# Editing a minibinder against a DUF427 protein

The surface this binder covers, on a DUF427 domain-containing protein from Mycobacteriales, is made of strands and loops where aromatic rings and prolines lie among charged side chains. The starting binder, 70 residues long, meets it with three helices and a loop. All structures and outcomes here are computed estimates, not measurements.

Target sequence: MTPGHSSGRPVHLPTAEYPITVTRTGRQVTVRIGGEIIADTADALTLAEGDRPAVQYIPLADVKRDLLTRTATTSYCPFKGDAAYYTVTTSAGQTVADAIWTYEEPFPAVAAIAGHVAFYPDKAEISQQDSGA

Starting binder: QLSPLERYEAEYARRRRAMPRLVARLLRRGFRPTASDIGRFADAIFGRIDPDMRARIAQEVLAELKRRLQ

This is the structural model for those sequences.
């Protein structure tokens, strides 16, 4: 048995001691890999949990999906559910393995992130800027 | 006696501390780790754990690396 985050599969609900919120980011979010824009959206969601820095969740519809390959990689979060992964292959041919995660069937407490993906900041450049008008 | 949430938090706190220490050691030895290097170290140290947590730790380490290299 591999050591794994899914063994014994605990499920946790957010509490006052560990709150989770999902709100609209309200700013333009742009993601680059190797200088290429992979995603650009005004519709990102900000997920905050506990006292930790927020994570940007980006609508899959706003990602260059033809550059994505869903992989066999999985992981588990007891608050959010099973994560699936995509590898990105840029137009220039750069392959960045499992750069993207997504909760395809998120637990009810974070249901709003369904249909959204997030990027690792060590594998992609994520920036935000004020929306123009 | 730690609750399941407290054990979860303690494990992440331990791993969170390990990454900056590794990076600091590398910098003192004259290495200049890239974001790709940080990602490889994070994958090796954390494995396939909660991706939100891995991303947050990597973000903190990259910000610290930028400050130290200025």
């Amino acid at each position: 048995m591999t050591p794994g985050h899914s063994s014994g599969r605990p499920v946790h609900l957010p509490t006052a001691e560990y709150p989770i919120t999902v709100t609209r980011t309200g700013r333009q979010v742009t993601v680059r890999i190797g200088g290429e824009i992979i995603a650009d959206t005004a519709d990102a969601l900000t997920l905050a949990e506990g006292d930790r820095p927020a994570v940007q969740y980006i609508p899959l519809a706003d990602v260059k999906r033809d550059l994505l390959t869903r992989t066999a990689t999985t992981s588990y979060c007891p608050f959010k559910g099973d994560a699936a992964y995509y590898t990105v292959t840029t137009s220039a041919g750069q392959t960045v393995a499992d750069a993207i995660w997504t909760y395809e069937e998120p637990f009810p407490a974070v249901a709003a992130i369904a249909g959204h993906v997030a990027f690792y900041p060590d594998k992609a450049e994520i920036s935000q800027q004020d929306s123009g008008a | 006696q730690l609750s399941p949430l407290e054990r979860y938090e303690a494990e992440y706190a331990r791993r969170r501390r390990a990454m900056p220490r590794l990076v600091a050691r590398l910098l003192r030895r004259g290495f200049r780790p890239t974001a790709s290097d940080i990602g490889r170290f994070a994958d090796a140290i954390f494995g396939r754990i909660d991706p939100d947590m891995r991303a947050r730790i990597a973000q903190e380490v990259l910000a610290e690396l930028k400050r130290r290299l200025q």

Each round edits the running best, initially the starting binder. Edited positions always belong to the binder.

## Round 1: E9M/P51Y

In helix 1, E9 touches target Y18 and forms a salt bridge with target R52. In helix 3, P51 rests against target W101 and Y120. The pair makes the predicted interaction much weaker. No reliable pose emerges; the lost charge, the bulky tyrosine or both could be responsible.

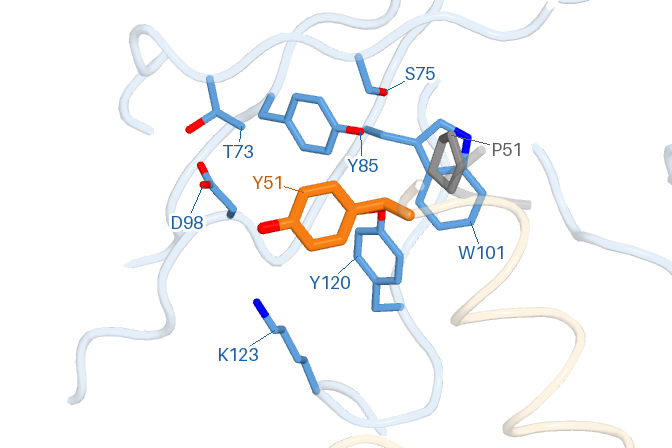
P51Y near target W101 and Y120, with the old side chain gray, the new one orange and target residues blue. Each close-up shows one of several predicted models, with close polar atoms joined by dashes; some don't hold up in repeat predictions, and the text doesn't count them.

## Round 2: Q59Y

Q59, in helix 3, contacts target P121. The variant shows essentially no change in predicted affinity. Tyrosine meets the same proline, apparently replacing one contact with a comparable one, and is not kept.

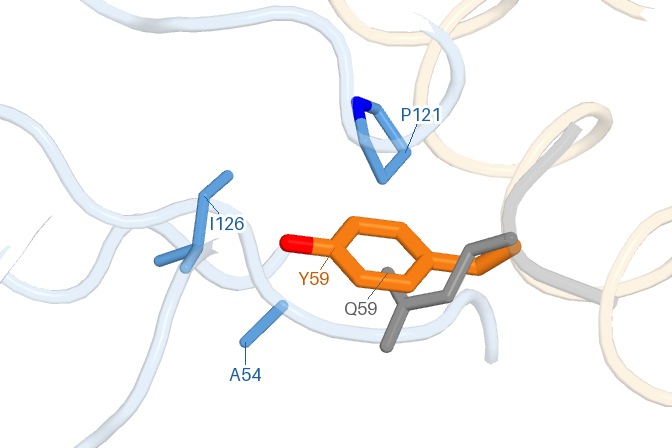
Q59Y with target A54, P121 and I126.

## Round 3: R48K/P51I

Loop residue R48 lies against target T73, and P51 against target W101 and Y120. The variant is modelled as a severely compromised binder, without a dependable placement. Lysine conserves charge, making the loss of proline's compact ring a plausible but unisolated cause.

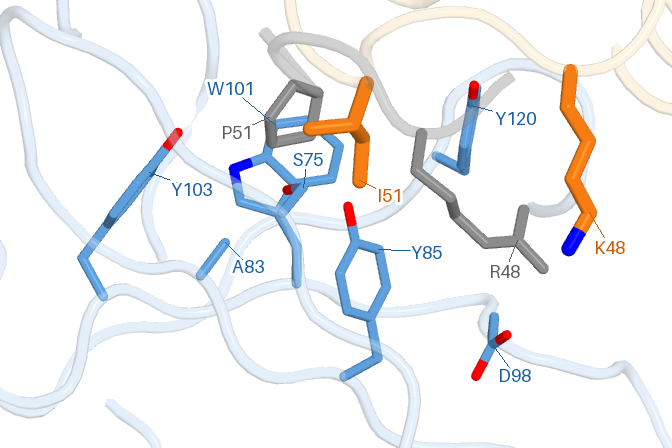
P51I and R48K with target Y85, W101 and Y120.

## Round 4: A55L

A55, in helix 3, sits against target W101 and Y120. The prediction for leucine is a probable impairment. Its pose is uncertain, but a space suited to a methyl group may not admit a branched chain.

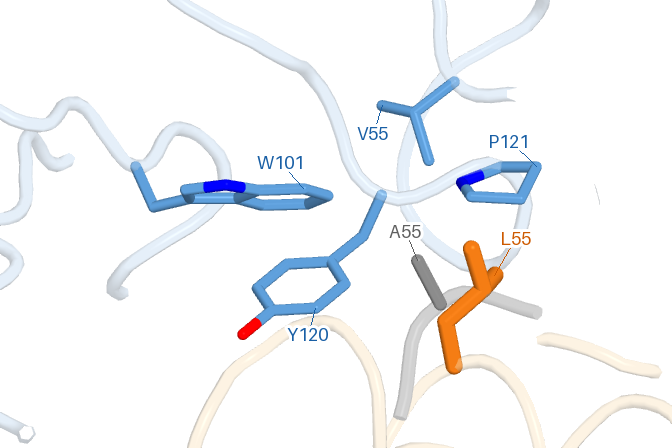
A55L with target W101, Y120 and P121.

## Round 5: R48H/R54M

R48 contacts target T73. R54, in helix 3, lies along target Y120 and pairs with target D122, close to the like-charged target K123. Together the edits greatly weaken the predicted interaction. No trustworthy pose remains, and the loss of two arginines leaves the cause unresolved.

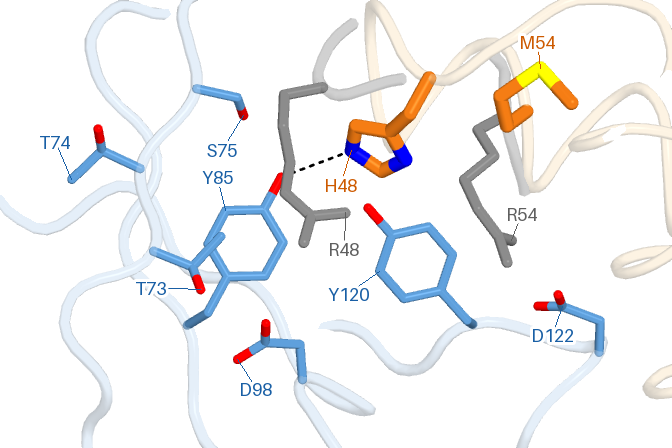
R48H and R54M with target T73, Y120 and D122.

## Round 6: R54L

This edit alone replaces the arginine that meets target Y120 and D122. The result is a large loss in predicted affinity, with no convincing pose. Leucine offers hydrophobic surface but cannot pair with aspartate, suggesting that the salt bridge matters.

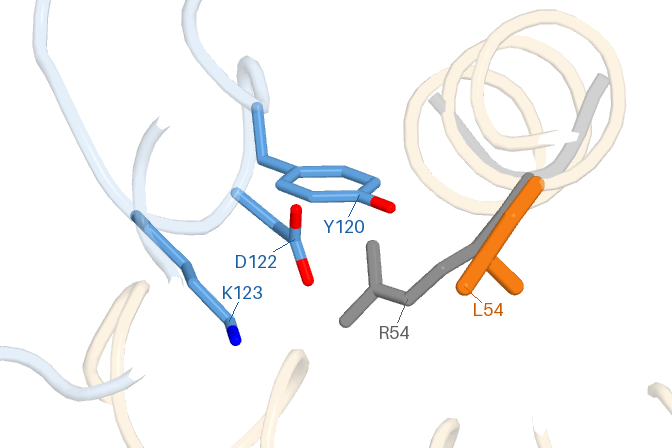
R54L with target Y120, D122 and K123.

## Round 7: R48P/R56N

R48 touches target T73. R56, in helix 3, contacts target R52, P53 and V55, forms a salt bridge with target E49 and lies near target K80. The variant is modelled as a greatly improved binder and becomes the running best.

N56 gives up the salt bridge but keeps arginine's hydrogen bond to the target P53 backbone. P48 only grazes the target, while the backbone of binder I49 gains a hydrogen bond to target S75. Proline may steady the loop, and asparagine may relieve charge repulsion; neither is tested alone.

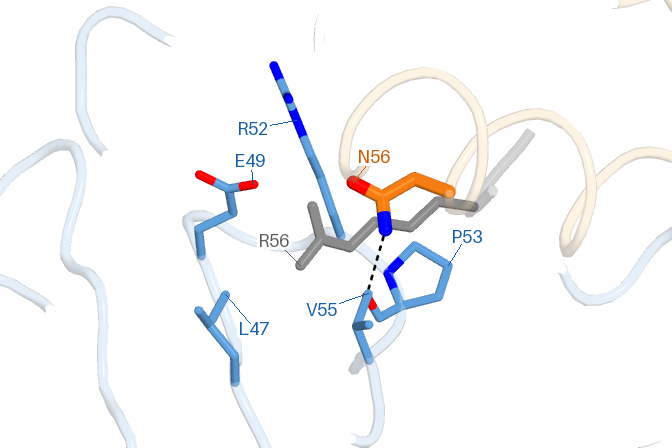
R56N with target E49, R52, P53 and V55.

## Round 8: L5I/E60M

L5, in helix 1, contacts target Y18, and E60, in helix 3, contacts target P53. The computed outcome is probably a wash, and neither edit is kept. I5 additionally reaches target H12 and F79, while M60 makes no lasting contact. The effects may cancel, or both may be small.

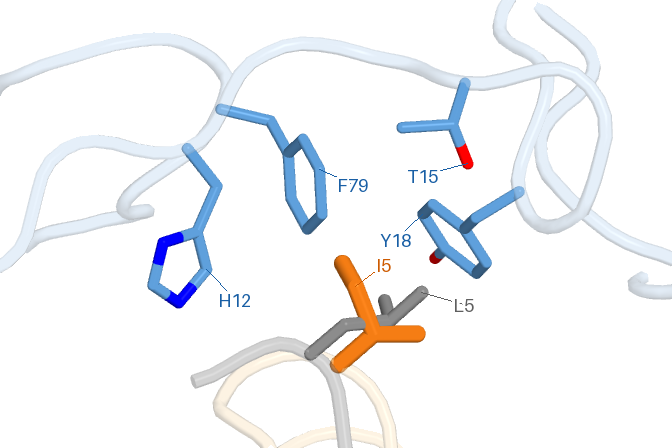
L5I with target H12, Y18 and F79.

## Round 9: M53Q

M53, in helix 3, only brushes target R52. Glutamine makes the predicted interaction stronger and is carried forward. Its own contact is equally faint, but the backbone of binder G39 gains a hydrogen bond to target D122. A polar residue may suit this peripheral position, although the local contacts do not explain the gain.

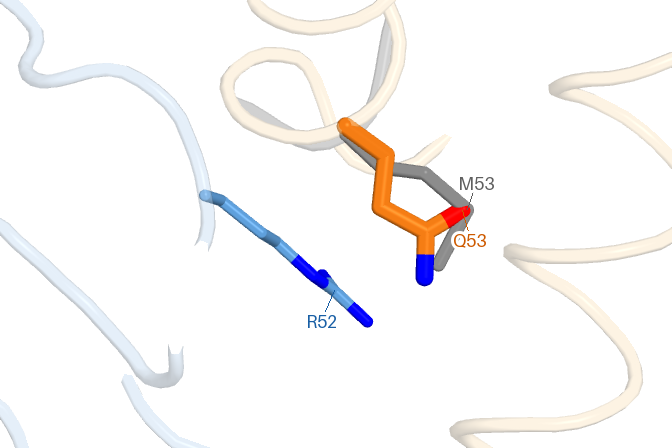
M53Q beside target R52.

## Round 10: D52N/E60A

D52, in helix 3, hydrogen-bonds to target Y57 and Y103, rests on target W101 and forms a salt bridge with target K80, despite the nearby target E49. E60 now skims target P53. The variant suffers a large loss in predicted affinity.

N52 abandons that network to hydrogen-bond with target E49, and A60 has no stable contact. Since asparagine nearly matches aspartate in size, the missing charge is the likelier cause.

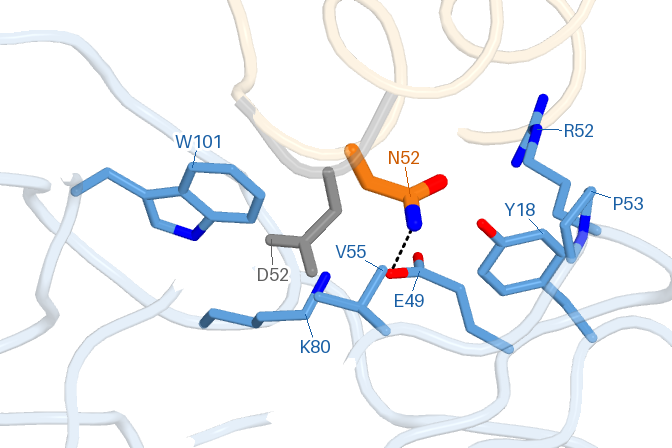
D52N with target E49, K80 and W101.

## Round 11: Y8T/D52F

Y8, in helix 1, covers target Y18, P78 and F79, while D52 holds its polar network around target K80. The variant is predicted to be a badly compromised binder and cannot be placed reliably. Removing an aromatic contact and putting a nonpolar ring among polar partners could each contribute.

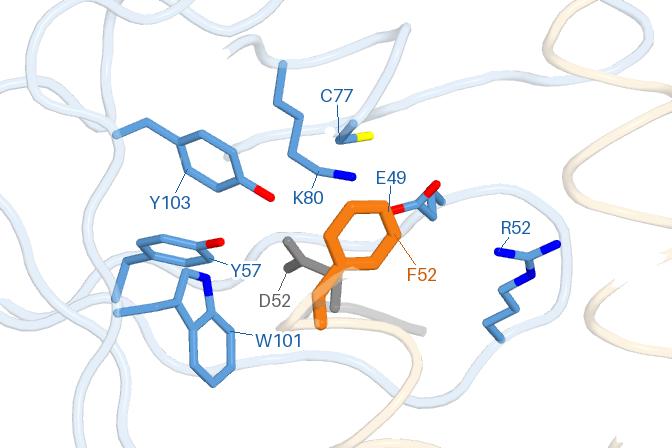
D52F, laid onto the earlier design's pose, with target Y57, K80 and Y103.

## Round 12: A35R/S36K

Both helix 2 residues lightly touch target D122. The modelled result is probably neutral, and the pair is dropped. R35 reaches target D122 and E125 and hydrogen-bonds to the target P121 backbone, while K36 stays marginal. Binder G39 loses its hydrogen bond, perhaps offsetting these additions.

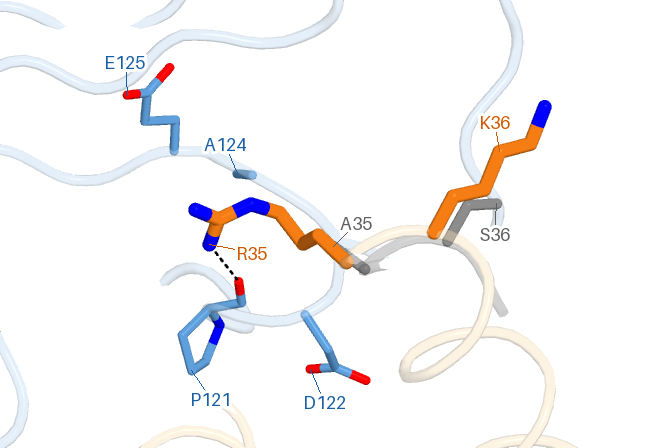
A35R and S36K with target P121, D122 and E125.

## Round 13: D50T/D52S

Loop residue D50 contacts target C77, and D52 links target Y57, K80 and Y103. The edits leave the predicted interaction far weaker. T50 retains its contact, whereas S52 hydrogen-bonds to target E49 instead of the original partners. This points to position 52, though both edits remove a negative charge.

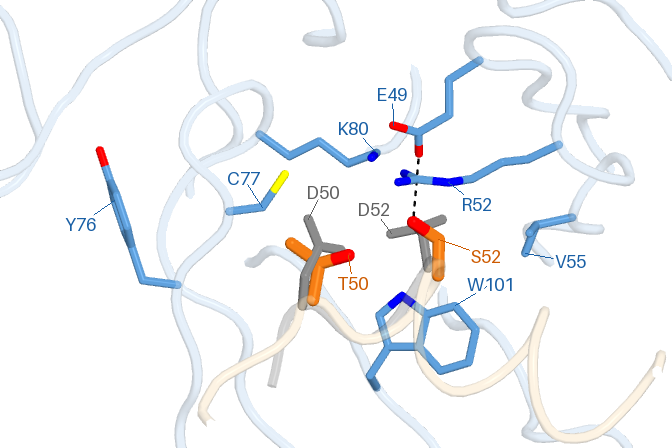
D52S and D50T with target E49, C77 and K80.

## Round 14: P20F/Q59Y

P20, in helix 1, has no persistent target contact. Q59 now hydrogen-bonds to the target A54 backbone and touches target P121. The variant gains predicted affinity, and both edits join the running best.

Y59 contacts target P53 and P121, and aromatic rings often pack well against prolines. F20 stays off the interface, but replacing proline may regularize its helix. Q59Y was neutral on an earlier background, so the gain could reflect F20, the new context or both.

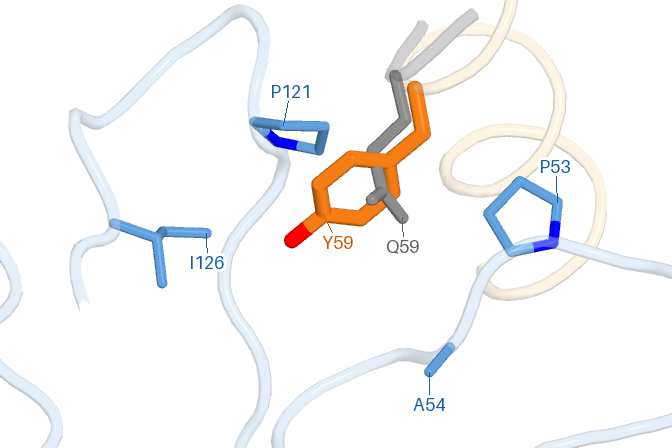
Q59Y with target P53, A54 and P121.

## Round 15: D52A/R54H

D52 and R54 form salt bridges with target K80 and D122, respectively. The model treats the variant as a heavily compromised binder. A52 scarcely reaches the target. H54 keeps the contact with target Y120 and hydrogen-bonds to target D122, but both ion pairs are gone, a likely reason for the decline.

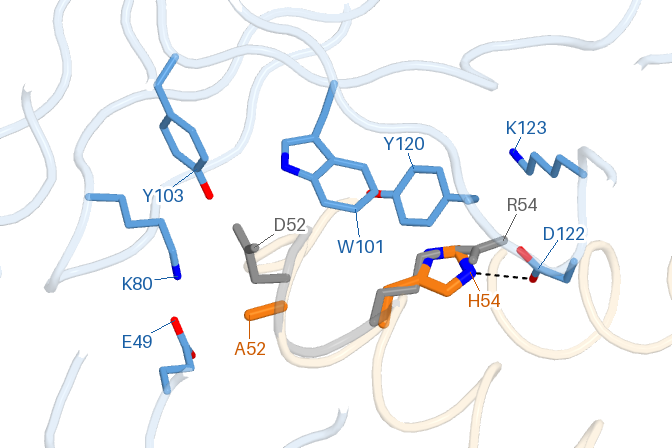
D52A and R54H with target K80, Y120 and D122.

## Round 16: I38L/P51A

I38, in helix 2, contacts target D122, and P51 nestles among target A83, W101, Y103 and Y120. The forecast is a probable wash, so the running best stands. L38 makes lighter contact, and A51 retains only target W101. Alongside rounds 1 and 3, this suggests that position 51 accepts shrinking more readily than enlargement.

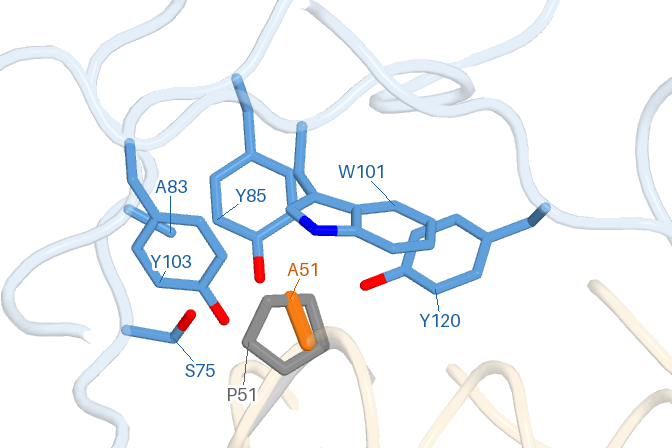
P51A with target A83, W101, Y103 and Y120.

## Round 17: L5V/D52L

L5 touches target Y18, and D52 engages target Y57, K80, W101 and Y103. The predicted interaction becomes much weaker. V5 keeps its partner and adds target E17, while L52 shifts to target E49 and R52. Loss of the aspartate network is again the likelier explanation.

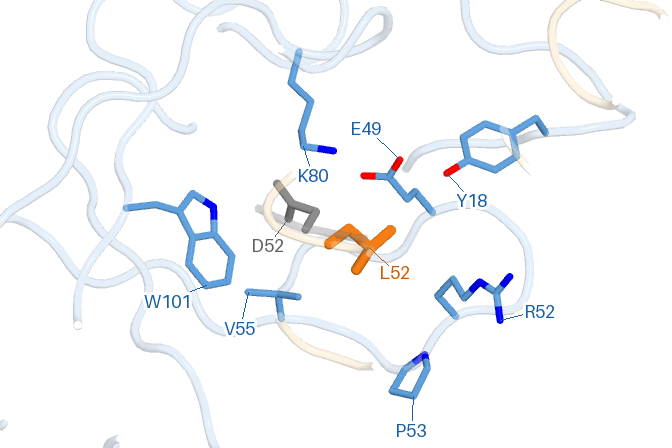
D52L with target E49, R52, K80 and W101.

## Round 18: A58F

A58, in helix 3, sits against target P121 and D122. Phenylalanine brings a loss in predicted affinity. It keeps both contacts, but binder I38 leaves target D122 and binder D43 loses its salt bridge with target K123. The ring may wedge helix 2 away from the target.

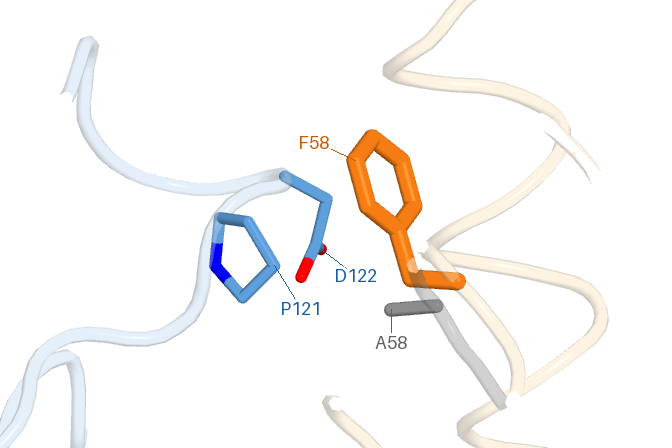
A58F with target P121 and D122.

## What this target wants from a binder

The best design comes from round 14 and carries P20F/R48P/M53Q/R56N/Q59Y. It is predicted to bind far better than the starting binder, with a confidently modelled interface.

Final binder: QLSPLERYEAEYARRRRAMFRLVARLLRRGFRPTASDIGRFADAIFGPIDPDQRANIAYEVLAELKRRLQ

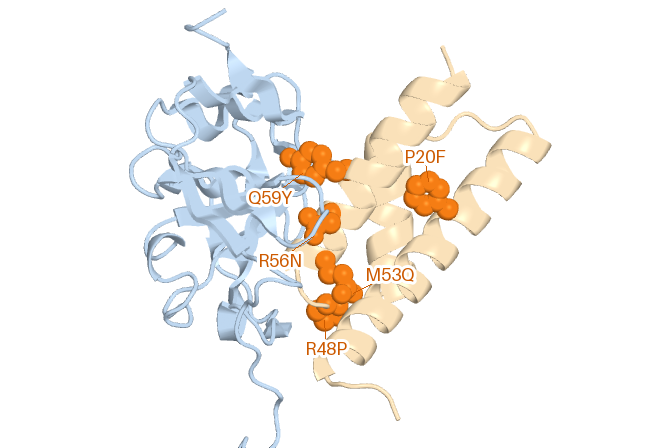
The final complex, with the target pale blue, the binder pale orange and side chains that differ from the start as orange spheres.

The predictions favor an interface centered on helix 3. Binder D52 supplies a carboxylate for target K80, Y57 and Y103; every variant replacing it fares far worse, though each includes a second edit. Binder R54 supplies a long, positive side chain for target Y120 and D122. Compact residues suit binder positions 51 and 55, against target W101 and Y120, and position 58, against target P121 and D122.

Around this center, the models favor binder P48 together with N56, a polar Q53, and F20 together with Y59. Binder Y8 and E9 provide aromatic and charged contacts from helix 1, although their individual importance is untested. The predictions argue against neutralizing positions 52 or 54, adding bulk at 51, 55 or 58, and assuming that extra contacts at the rim mean tighter binding.